# Substitutions in an antibody Fv directed at a DUF3846 domain-containing protein

The site on this DUF3846 domain-containing protein mixes aromatic and aliphatic side chains with charged groups and exposed backbone, spread over strands, loops and part of a helix. A binder has to cover the nonpolar surface while providing partners for the polar groups that it shields from water.

Target sequence: MKGILIEPGKDPVVTTLPDTLQGMEALLQCPCEQKVLPRTPAVLVYAIYGKGLNRTYRGQPIYGTILCYGWRNNRFQPLSKDLQAEMLDRLKDTEVRV

Starting Fv: VH: QVQLQESGPGLVKPSETLSLTCTVSGFSVSFSVGHWVRQAPGKGLEWLGVITLSGRTYYNTPFTSRLTISVDTSKNQFSLKLSSVTAADTAVYYCARLEWGALDHWGQGTLVTVSS VL: EIVLTQSPDFQSVTPKEKVTITCRASQSVETALHWYQQKPDQSPKLLIKHASILQSGIPSRFSGSGSGTDFTLTINSLEAEDAATYYCQQSFKLPFTFGQGTKLEIK

Structure prediction before any mutation:
Amino acid sequence: MKGILIEPGKDPVVTTLPDTLQGMEALLQCPCEQKVLPRTPAVLVYAIYGKGLNRTYRGQPIYGTILCYGWRNNRFQPLSKDLQAEMLDRLKDTEVRV
Amino acid sequence: QVQLQESGPGLVKPSETLSLTCTVSGFSVSFSVGHWVRQAPGKGLEWLGVITLSGRTYYNTPFTSRLTISVDTSKNQFSLKLSSVTAADTAVYYCARLEWGALDHWGQGTLVTVSS
Amino acid sequence: EIVLTQSPDFQSVTPKEKVTITCRASQSVETALHWYQQKPDQSPKLLIKHASILQSGIPSRFSGSGSGTDFTLTINSLEAEDAATYYCQQSFKLPFTFGQGTKLEIK
Repeated sequence: MKGILIEPGKDPVVTTLPDTLQGMEALLQCPCEQKVLPRTPAVLVYAIYGKGLNRTYRGQPIYGTILCYGWRNNRFQPLSKDLQAEMLDRLKDTEVRV
Repeated sequence: QVQLQESGPGLVKPSETLSLTCTVSGFSVSFSVGHWVRQAPGKGLEWLGVITLSGRTYYNTPFTSRLTISVDTSKNQFSLKLSSVTAADTAVYYCARLEWGALDHWGQGTLVTVSS
Repeated sequence: EIVLTQSPDFQSVTPKEKVTITCRASQSVETALHWYQQKPDQSPKLLIKHASILQSGIPSRFSGSGSGTDFTLTINSLEAEDAATYYCQQSFKLPFTFGQGTKLEIK
């Protein structure tokens, strides 16, 4: 499904991402957790342990590769084109814009 | 609003299986990772393991053969089983939520005593 | 696995004084180090995350610093309620590990 890939030290990229939690863990090559963004139909998926600082969000560090998906009804969704553009802008710098 | 509560038998006989449940409110176990930590009386904290969102488990090395962590999404619960227990497994057992890389909410803990 | 060594093991301190507790990691954990407070018969409580970020609801007299292998928890102007055991914990690599603890008592 369409999402955003953010590798440490690289710009965010819209790409096709896995559509299952098992696929996401295989891509990250480590166990992951998720954070649903407030008032945004999006979710961040990232490793549960440190592996290079990638971004900060509300002062919270996020380590390792980050995956961004759409989120609706407690399910992963493809990012809509509008949400892709919004999330690329929020993720372009090291502090994730709220 | 986030709350975790451990429950289970407080007394377990040697060689038997210790079994605990963590009941969670204020978040869904489908979307947050559950950790187990224990503390022997008068001792420090020891991380036991985690079950991930995909259902994979990671255990601390001394426990890999004896520990089972599971999740029940319909009941919003994590569970822990430790087989072949000895007196060395007497401890307070905690479940905890990881959020942004830190264990930000802990249950109250439950003492499990291994004794004849 | 990553070993965390705290200093001191025990300290008796006077109210309103500054207290410093250290944690040294056996290898770099970058900033993935957290501090917990545990009062007798209570669960651990998160104080500081990622070396220096104060947890919501924790008094500003608590602060943390460090990166890599050497970390410090500071309590400025100690209060009687701060008598507790303090633990550092790393989340850089599985298995997660804790320091052995530092017990603070009030004189």

Structures and outcomes are both computed: a model's score, rather than an experiment, settles each comparison. Residues are numbered sequentially along each chain, not by an antibody convention, and binder residues are labelled heavy or light.

In the starting model, heavy CDR-H2 lies against target L21, Q22 and E25 in the helix and reaches target P31, E33 and Q34. Heavy F31 rests on target W71 and N74. In CDR-H3, heavy E99 forms a salt bridge with target K35, and heavy W100 lies among target K35, Y46, Y57, Q60 and I62. The light chain meets target I48, Y49, Q60, P61 and Y63. Each step is made on, and compared with, the parent sequence, meaning the best design up to that point.

Step 1. Heavy F31D scores far below the parent sequence and is not kept. The phenylalanine in CDR-H1 lies against target W71 and N74, whereas the aspartate variant cannot be placed on the target with confidence. Exchanging a broad ring for a small charged group beside a tryptophan probably sacrifices nonpolar contact and adds a desolvation cost.

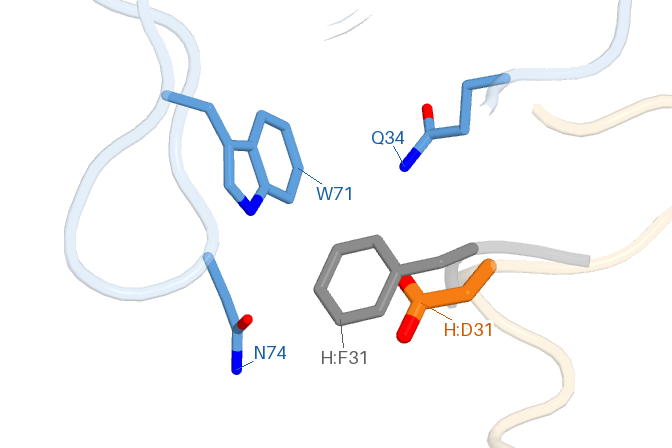
Heavy F31D is shown with the old side chain in gray, the new one in orange and target Q34, W71 and N74 in blue. Each close-up shows one of several predicted models, with close polar atoms joined by dashes; the text follows the consensus of the predictions, so the two can differ.

Step 2. Light F92Q scores about level with the parent sequence, which is retained. The phenylalanine in CDR-L3 only grazes target Y49 and G50, and glutamine makes similarly marginal contact with these and target K51. The ring appears to contribute little in this background.

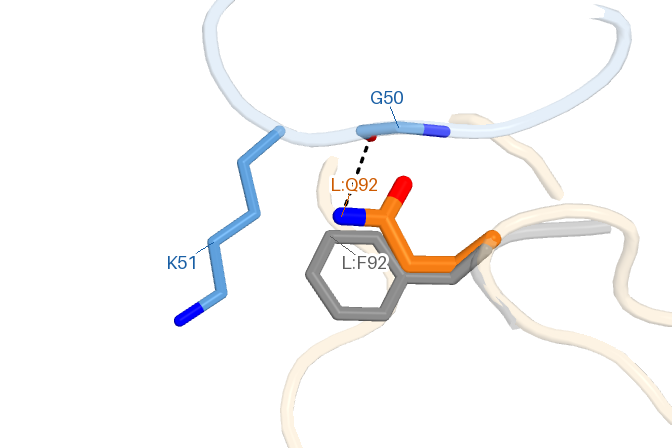
Light F92Q is shown with target G50 and K51.

Step 3. Heavy T52R is far less likely to bind, by the model, and is discarded. The threonine in CDR-H2 hydrogen-bonds to target E25 and sits against target P31. With arginine there is no reliable model of the complex. A positive charge might seem suited to the nearby glutamate, but the long side chain probably does not fit the space that threonine occupies.

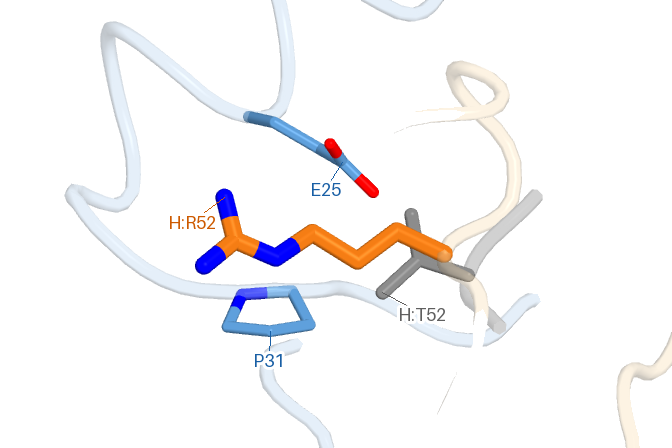
Heavy T52R is shown with target E25 and P31.

Step 4. Heavy L98Q is a better predicted binder and becomes the parent sequence. The leucine in CDR-H3 hardly reaches target E33 and I48. Glutamine hydrogen-bonds to target E33 and to the backbone of target I48, against which it also rests, and the backbone of heavy W100 gains a hydrogen bond to target E33. An amide can both donate and accept hydrogen bonds, so it plausibly satisfies polar groups for which leucine offers no partner.

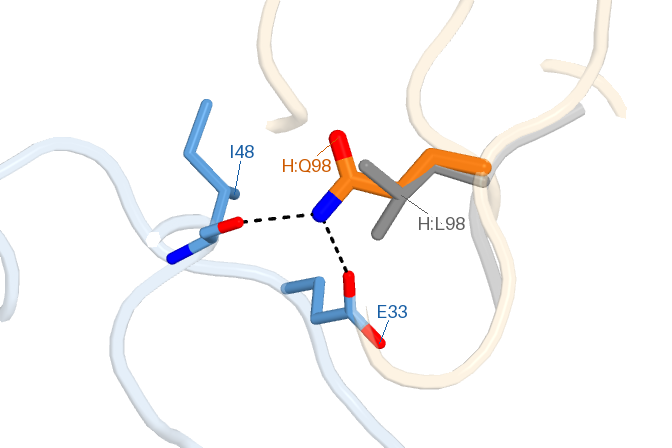
Heavy L98Q is shown with target E33 and I48.

Step 5. Heavy F31Q is inferior by the score and is not carried forward. In the current parent sequence the ring contacts target Q34, W71 and N74. Glutamine offers only a hydrogen bond to target N74, and the bond from the heavy W100 backbone to target E33 is lost. The new polar contact apparently does not repay the loss of aromatic packing.

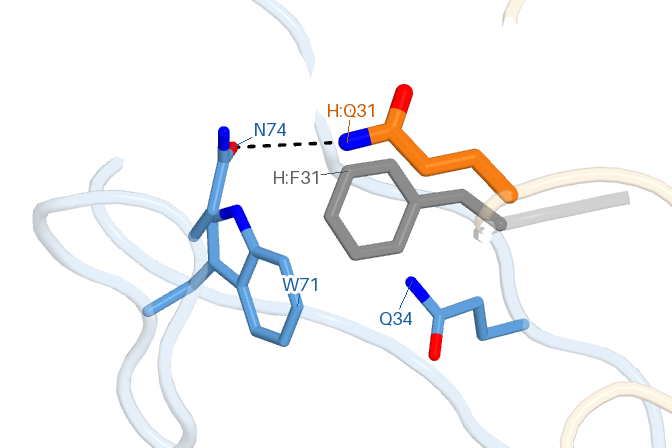
Heavy F31Q is shown with target Q34, W71 and N74.

Step 6. Heavy F31T together with light H50R is expected to be a much weaker binder, and neither substitution is kept. Threonine gives up the ring's packing with target Q34, W71 and N74 and merely brushes target E33 and Q34. In CDR-L2, arginine stays against target Y63 but lacks the histidine's hydrogen bond to it and its contact with target P61. Elsewhere, heavy L53 leaves target L21, heavy E99 loses its salt bridge to target K35 and heavy W100 loses its backbone bond to target E33, while light L94 reaches target P31. These scattered changes suggest a shifted pose, which cannot be assigned to either substitution alone.

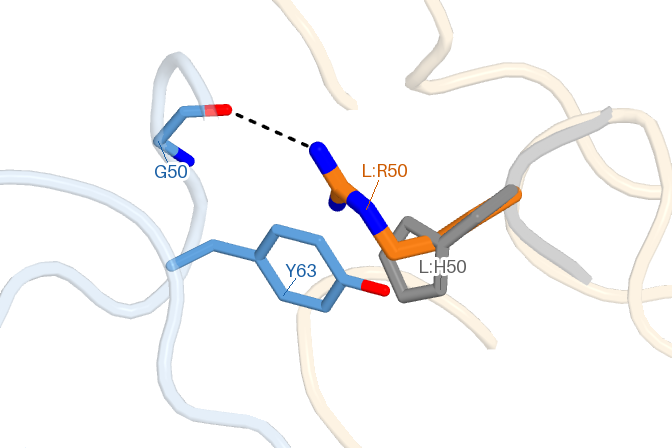
Light H50R is shown with target G50 and Y63, with the old binder superposed on the new pose.

Step 7. Heavy S54T with heavy R56K scores above the parent sequence, and both are carried forward. Threonine preserves the serine's contacts with target L21 and Q22 and its hydrogen bond to target E25. Lysine forms a salt bridge with that glutamate, which arginine scarcely touches. A backbone-to-backbone hydrogen bond also appears between light F92 and target G50. Against this, the bonds from heavy T52 to target E25 and from light E30 to the target G52 backbone disappear, as does the contact of heavy W100 with target Y57. The pair may fit the helix better, but this step does not separate their contributions.

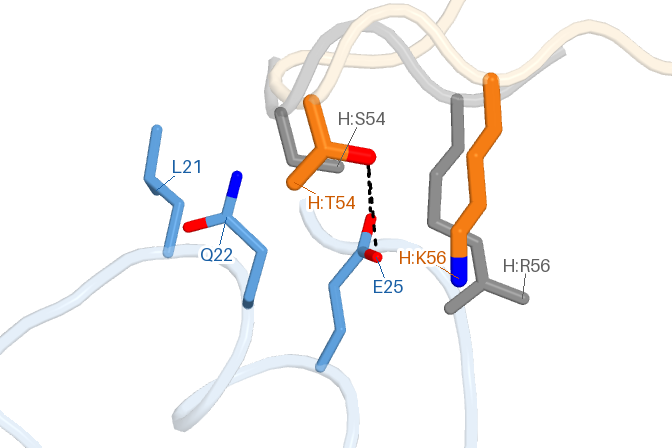
Heavy S54T and heavy R56K are shown with target L21, Q22 and E25.

Step 8. Light L94W is a poorer predicted binder and is dropped. The leucine in CDR-L3 lies against target Y49, and tryptophan covers target I48 as well. Meanwhile, heavy V33 exchanges its contact with target E33 for one with target I48. The bulky indole may disturb neighbouring packing, although the contacts give no clear reason for the decline.

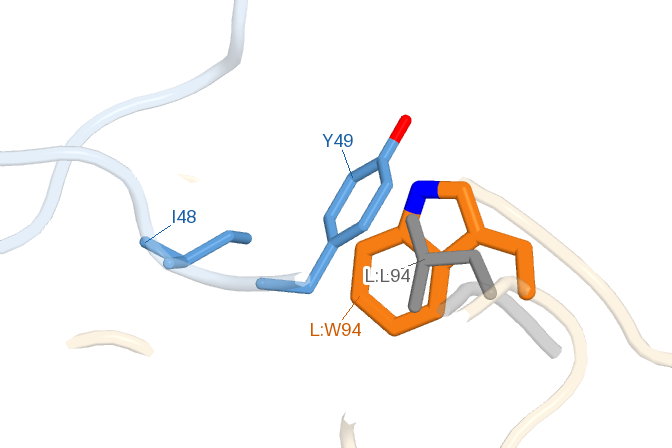
Light L94W is shown with target I48 and Y49.

Step 9. Heavy L53Y scores far below the parent sequence, which stands. The leucine in CDR-H2 nestles among target L21, C32, E33 and Q34, and tyrosine keeps all but the last. Heavy V33 loses target E33, heavy T54 loses target Q22, and the salt bridge from heavy K56 to target E25 breaks. New packing of heavy W100, light K49 and light L94 with target Y57, Q60 and P31, respectively, does not compensate. The larger ring probably displaces the loop from its seat between helix and strand.

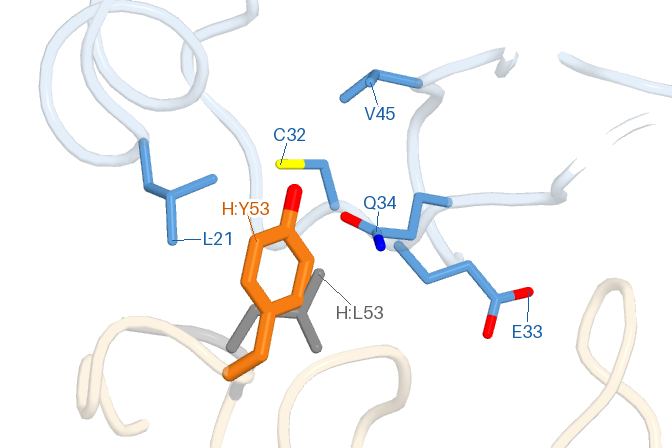
Heavy L53Y is shown with target L21, C32, E33, Q34 and V45.

Step 10. Heavy T54N is about as likely to bind as the parent sequence, by the model, and threonine stays. Asparagine lies against target L21 and E25 but lacks the threonine's hydrogen bond to target E25 and its contact with target Q22. Neither interaction therefore seems essential here.

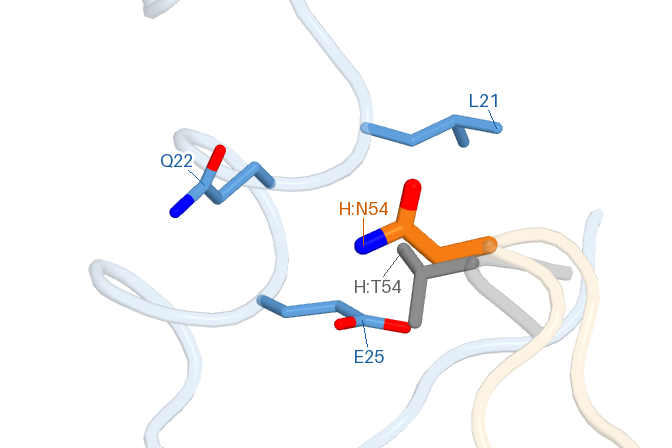
Heavy T54N is shown with target L21, Q22 and E25.

Step 11. Heavy L53I is expected to be a weaker binder and is set aside. Isoleucine touches target L21, C32, E33 and Q34 just as leucine does, but heavy T52 loses target P31 and heavy T54 loses target Q22. Because the side chains are isomers, shape is the likely cause: branching closer to the backbone may nudge the flanking residues out of place.

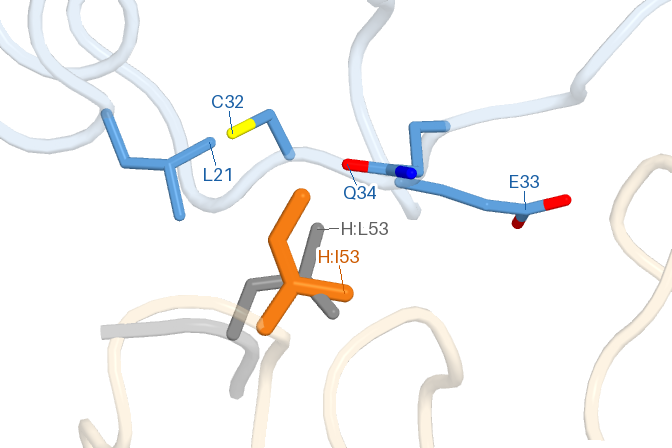
Heavy L53I is shown with target L21, C32, E33 and Q34.

Step 12. Heavy G101L with light E30D is comparable by the score, leaving the parent sequence unchanged. The glycine in CDR-H3 only skims target E33, whereas leucine makes a backbone hydrogen bond to it and contacts target I48 and Y63. In CDR-L1, the shorter aspartate loses the glutamate's hydrogen bond to the target L53 backbone and retains only faint contact with target G52, L53 and Y63. A gain and a loss may cancel, or both may be unimportant.

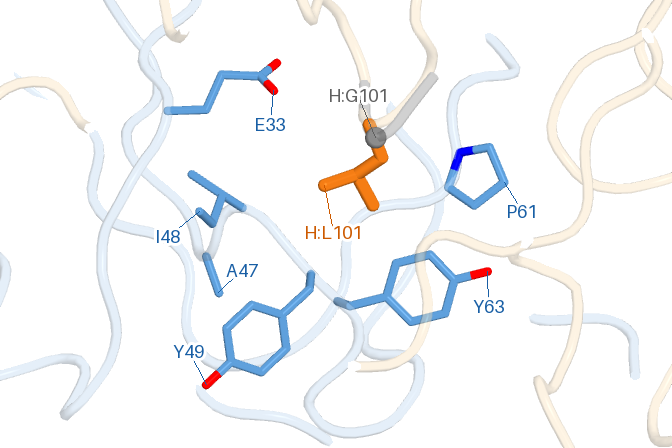
Heavy G101L is shown with target E33, A47, I48, Y49, P61 and Y63.

Step 13. Light K93G is superior by the score and enters the parent sequence. Neither lysine nor glycine does more than graze target Y49, so the explanation probably lies with other residues. Light E30 gains contact with target K51 and a hydrogen bond to the target G52 backbone, and light A32 settles against target G50. Light F92 loses its packing and backbone bond with target G50, and light F96 leaves target Y49. Glycine's flexibility, or removal of a positive charge near target K51, may let the light chain sit more favorably on this target loop.

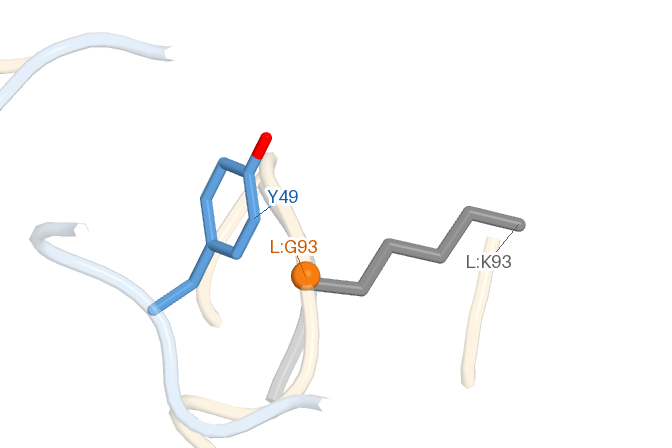
Light K93G is shown with target Y49.

Step 14. Heavy T57A scores about the same as the parent sequence and is not adopted. Neither residue touches the target consistently. The hydrogen bond from heavy T54 to target E25 and the contact of light L94 with target Y49 are lost at no evident cost, the former in agreement with step 10.

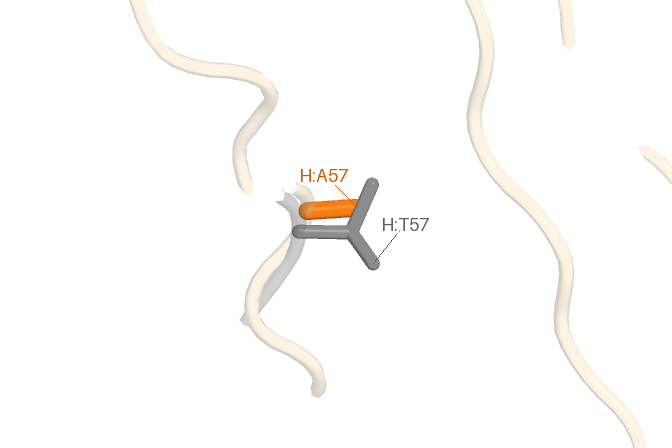
Heavy T57A is shown with no target residue near enough to draw.

Step 15. Heavy L53D combined with light K49T is a far poorer predicted binder, and both are discarded. Aspartate contacts target Q34 and hydrogen-bonds to its backbone, but abandons the leucine's contacts with target L21 and E33. In the light framework, threonine loses the lysine's hydrogen bond to target Q60. Heavy V50 and T52 move against target I48, and heavy K56 against target E25. Heavy F31 leaves target Q34, heavy Y58 leaves target P31, and heavy W100 loses its backbone bond to target E33. A carboxylate is plausibly unfavorable between a leucine and a glutamate of the target, although the light substitution may share responsibility.

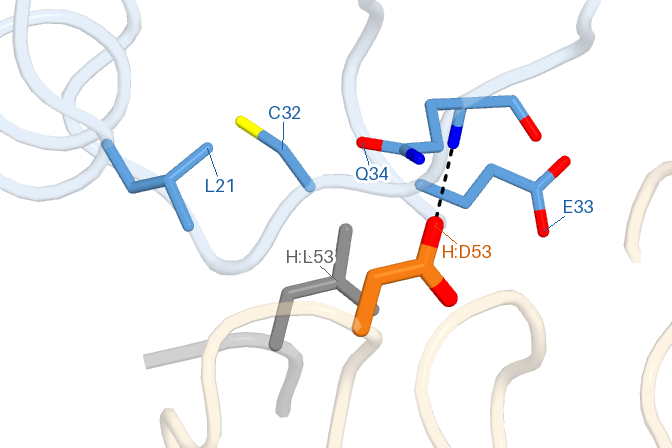
Heavy L53D is shown with target L21, C32, E33 and Q34.

Step 16. Heavy K56R, which restores the starting residue, is expected to bind about as well as the parent sequence, and lysine is retained. The salt bridge to target E25 disappears, and arginine finds no stable partner on the target. The bridge thus appears dispensable in this background, which cautions against crediting it with the gain in step 7.

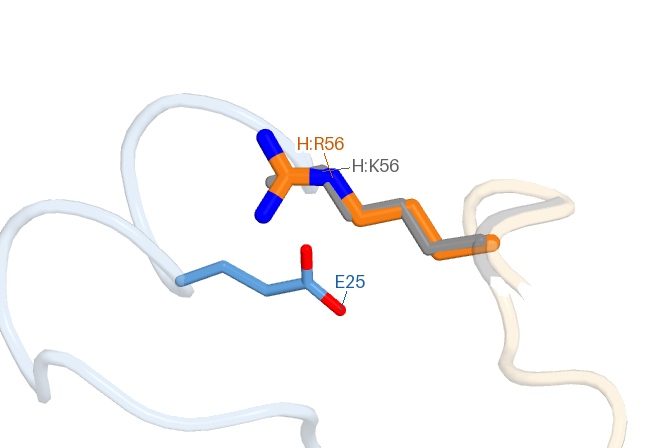
Heavy K56R is shown with target E25.

The best design overall is that of step 13, carrying heavy S54T, R56K and L98Q and light K93G. It scores far above the starting Fv, and its interface is predicted with confidence.

Final Fv: VH: QVQLQESGPGLVKPSETLSLTCTVSGFSVSFSVGHWVRQAPGKGLEWLGVITLTGKTYYNTPFTSRLTISVDTSKNQFSLKLSSVTAADTAVYYCARQEWGALDHWGQGTLVTVSS VL: EIVLTQSPDFQSVTPKEKVTITCRASQSVETALHWYQQKPDQSPKLLIKHASILQSGIPSRFSGSGSGTDFTLTINSLEAEDAATYYCQQSFGLPFTFGQGTKLEIK

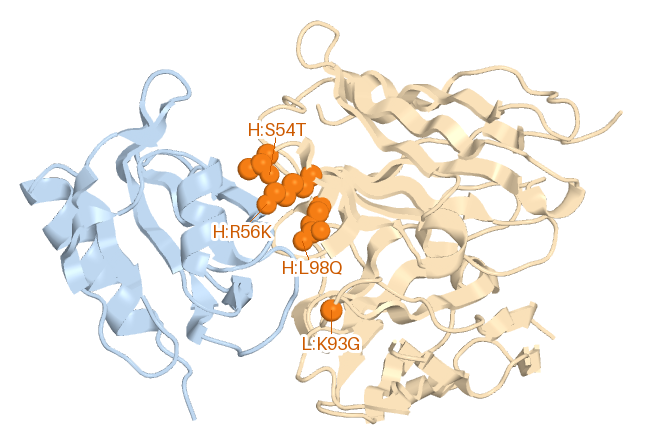
The whole final complex is shown with the target in pale blue, the binder in pale orange and the side chains that differ from the start as orange spheres.

The predictions favor a binder that combines closely fitted nonpolar side chains with partners for the target's polar groups. They prefer an aromatic ring at heavy 31, against target W71, and leucine at heavy 53, between target L21 and the strand bearing target E33 and Q34. Compact threonine suits heavy 52, and an amide at heavy 98 serves both target E33 and the target I48 backbone. In the light chain, glycine is preferred to lysine at 93, and leucine to tryptophan at 94. Heavy T54 and K56 are favored as a pair beside target E25, although each tolerates the single replacement tried.

Heavy E99 and W100 supply a salt bridge and broad aromatic contact around target K35, but are never varied. Light K49 and H50 hydrogen-bond to target Q60 and Y63 and are varied only alongside other substitutions, so their individual importance is uncertain. Heavy 57 and light 92 appear permissive. By the model, the choices to avoid are polar replacements for the ring at heavy 31, a long charged residue at heavy 52, bulky rings at heavy 53 or light 94, and β-branching or, less certainly, negative charge at heavy 53.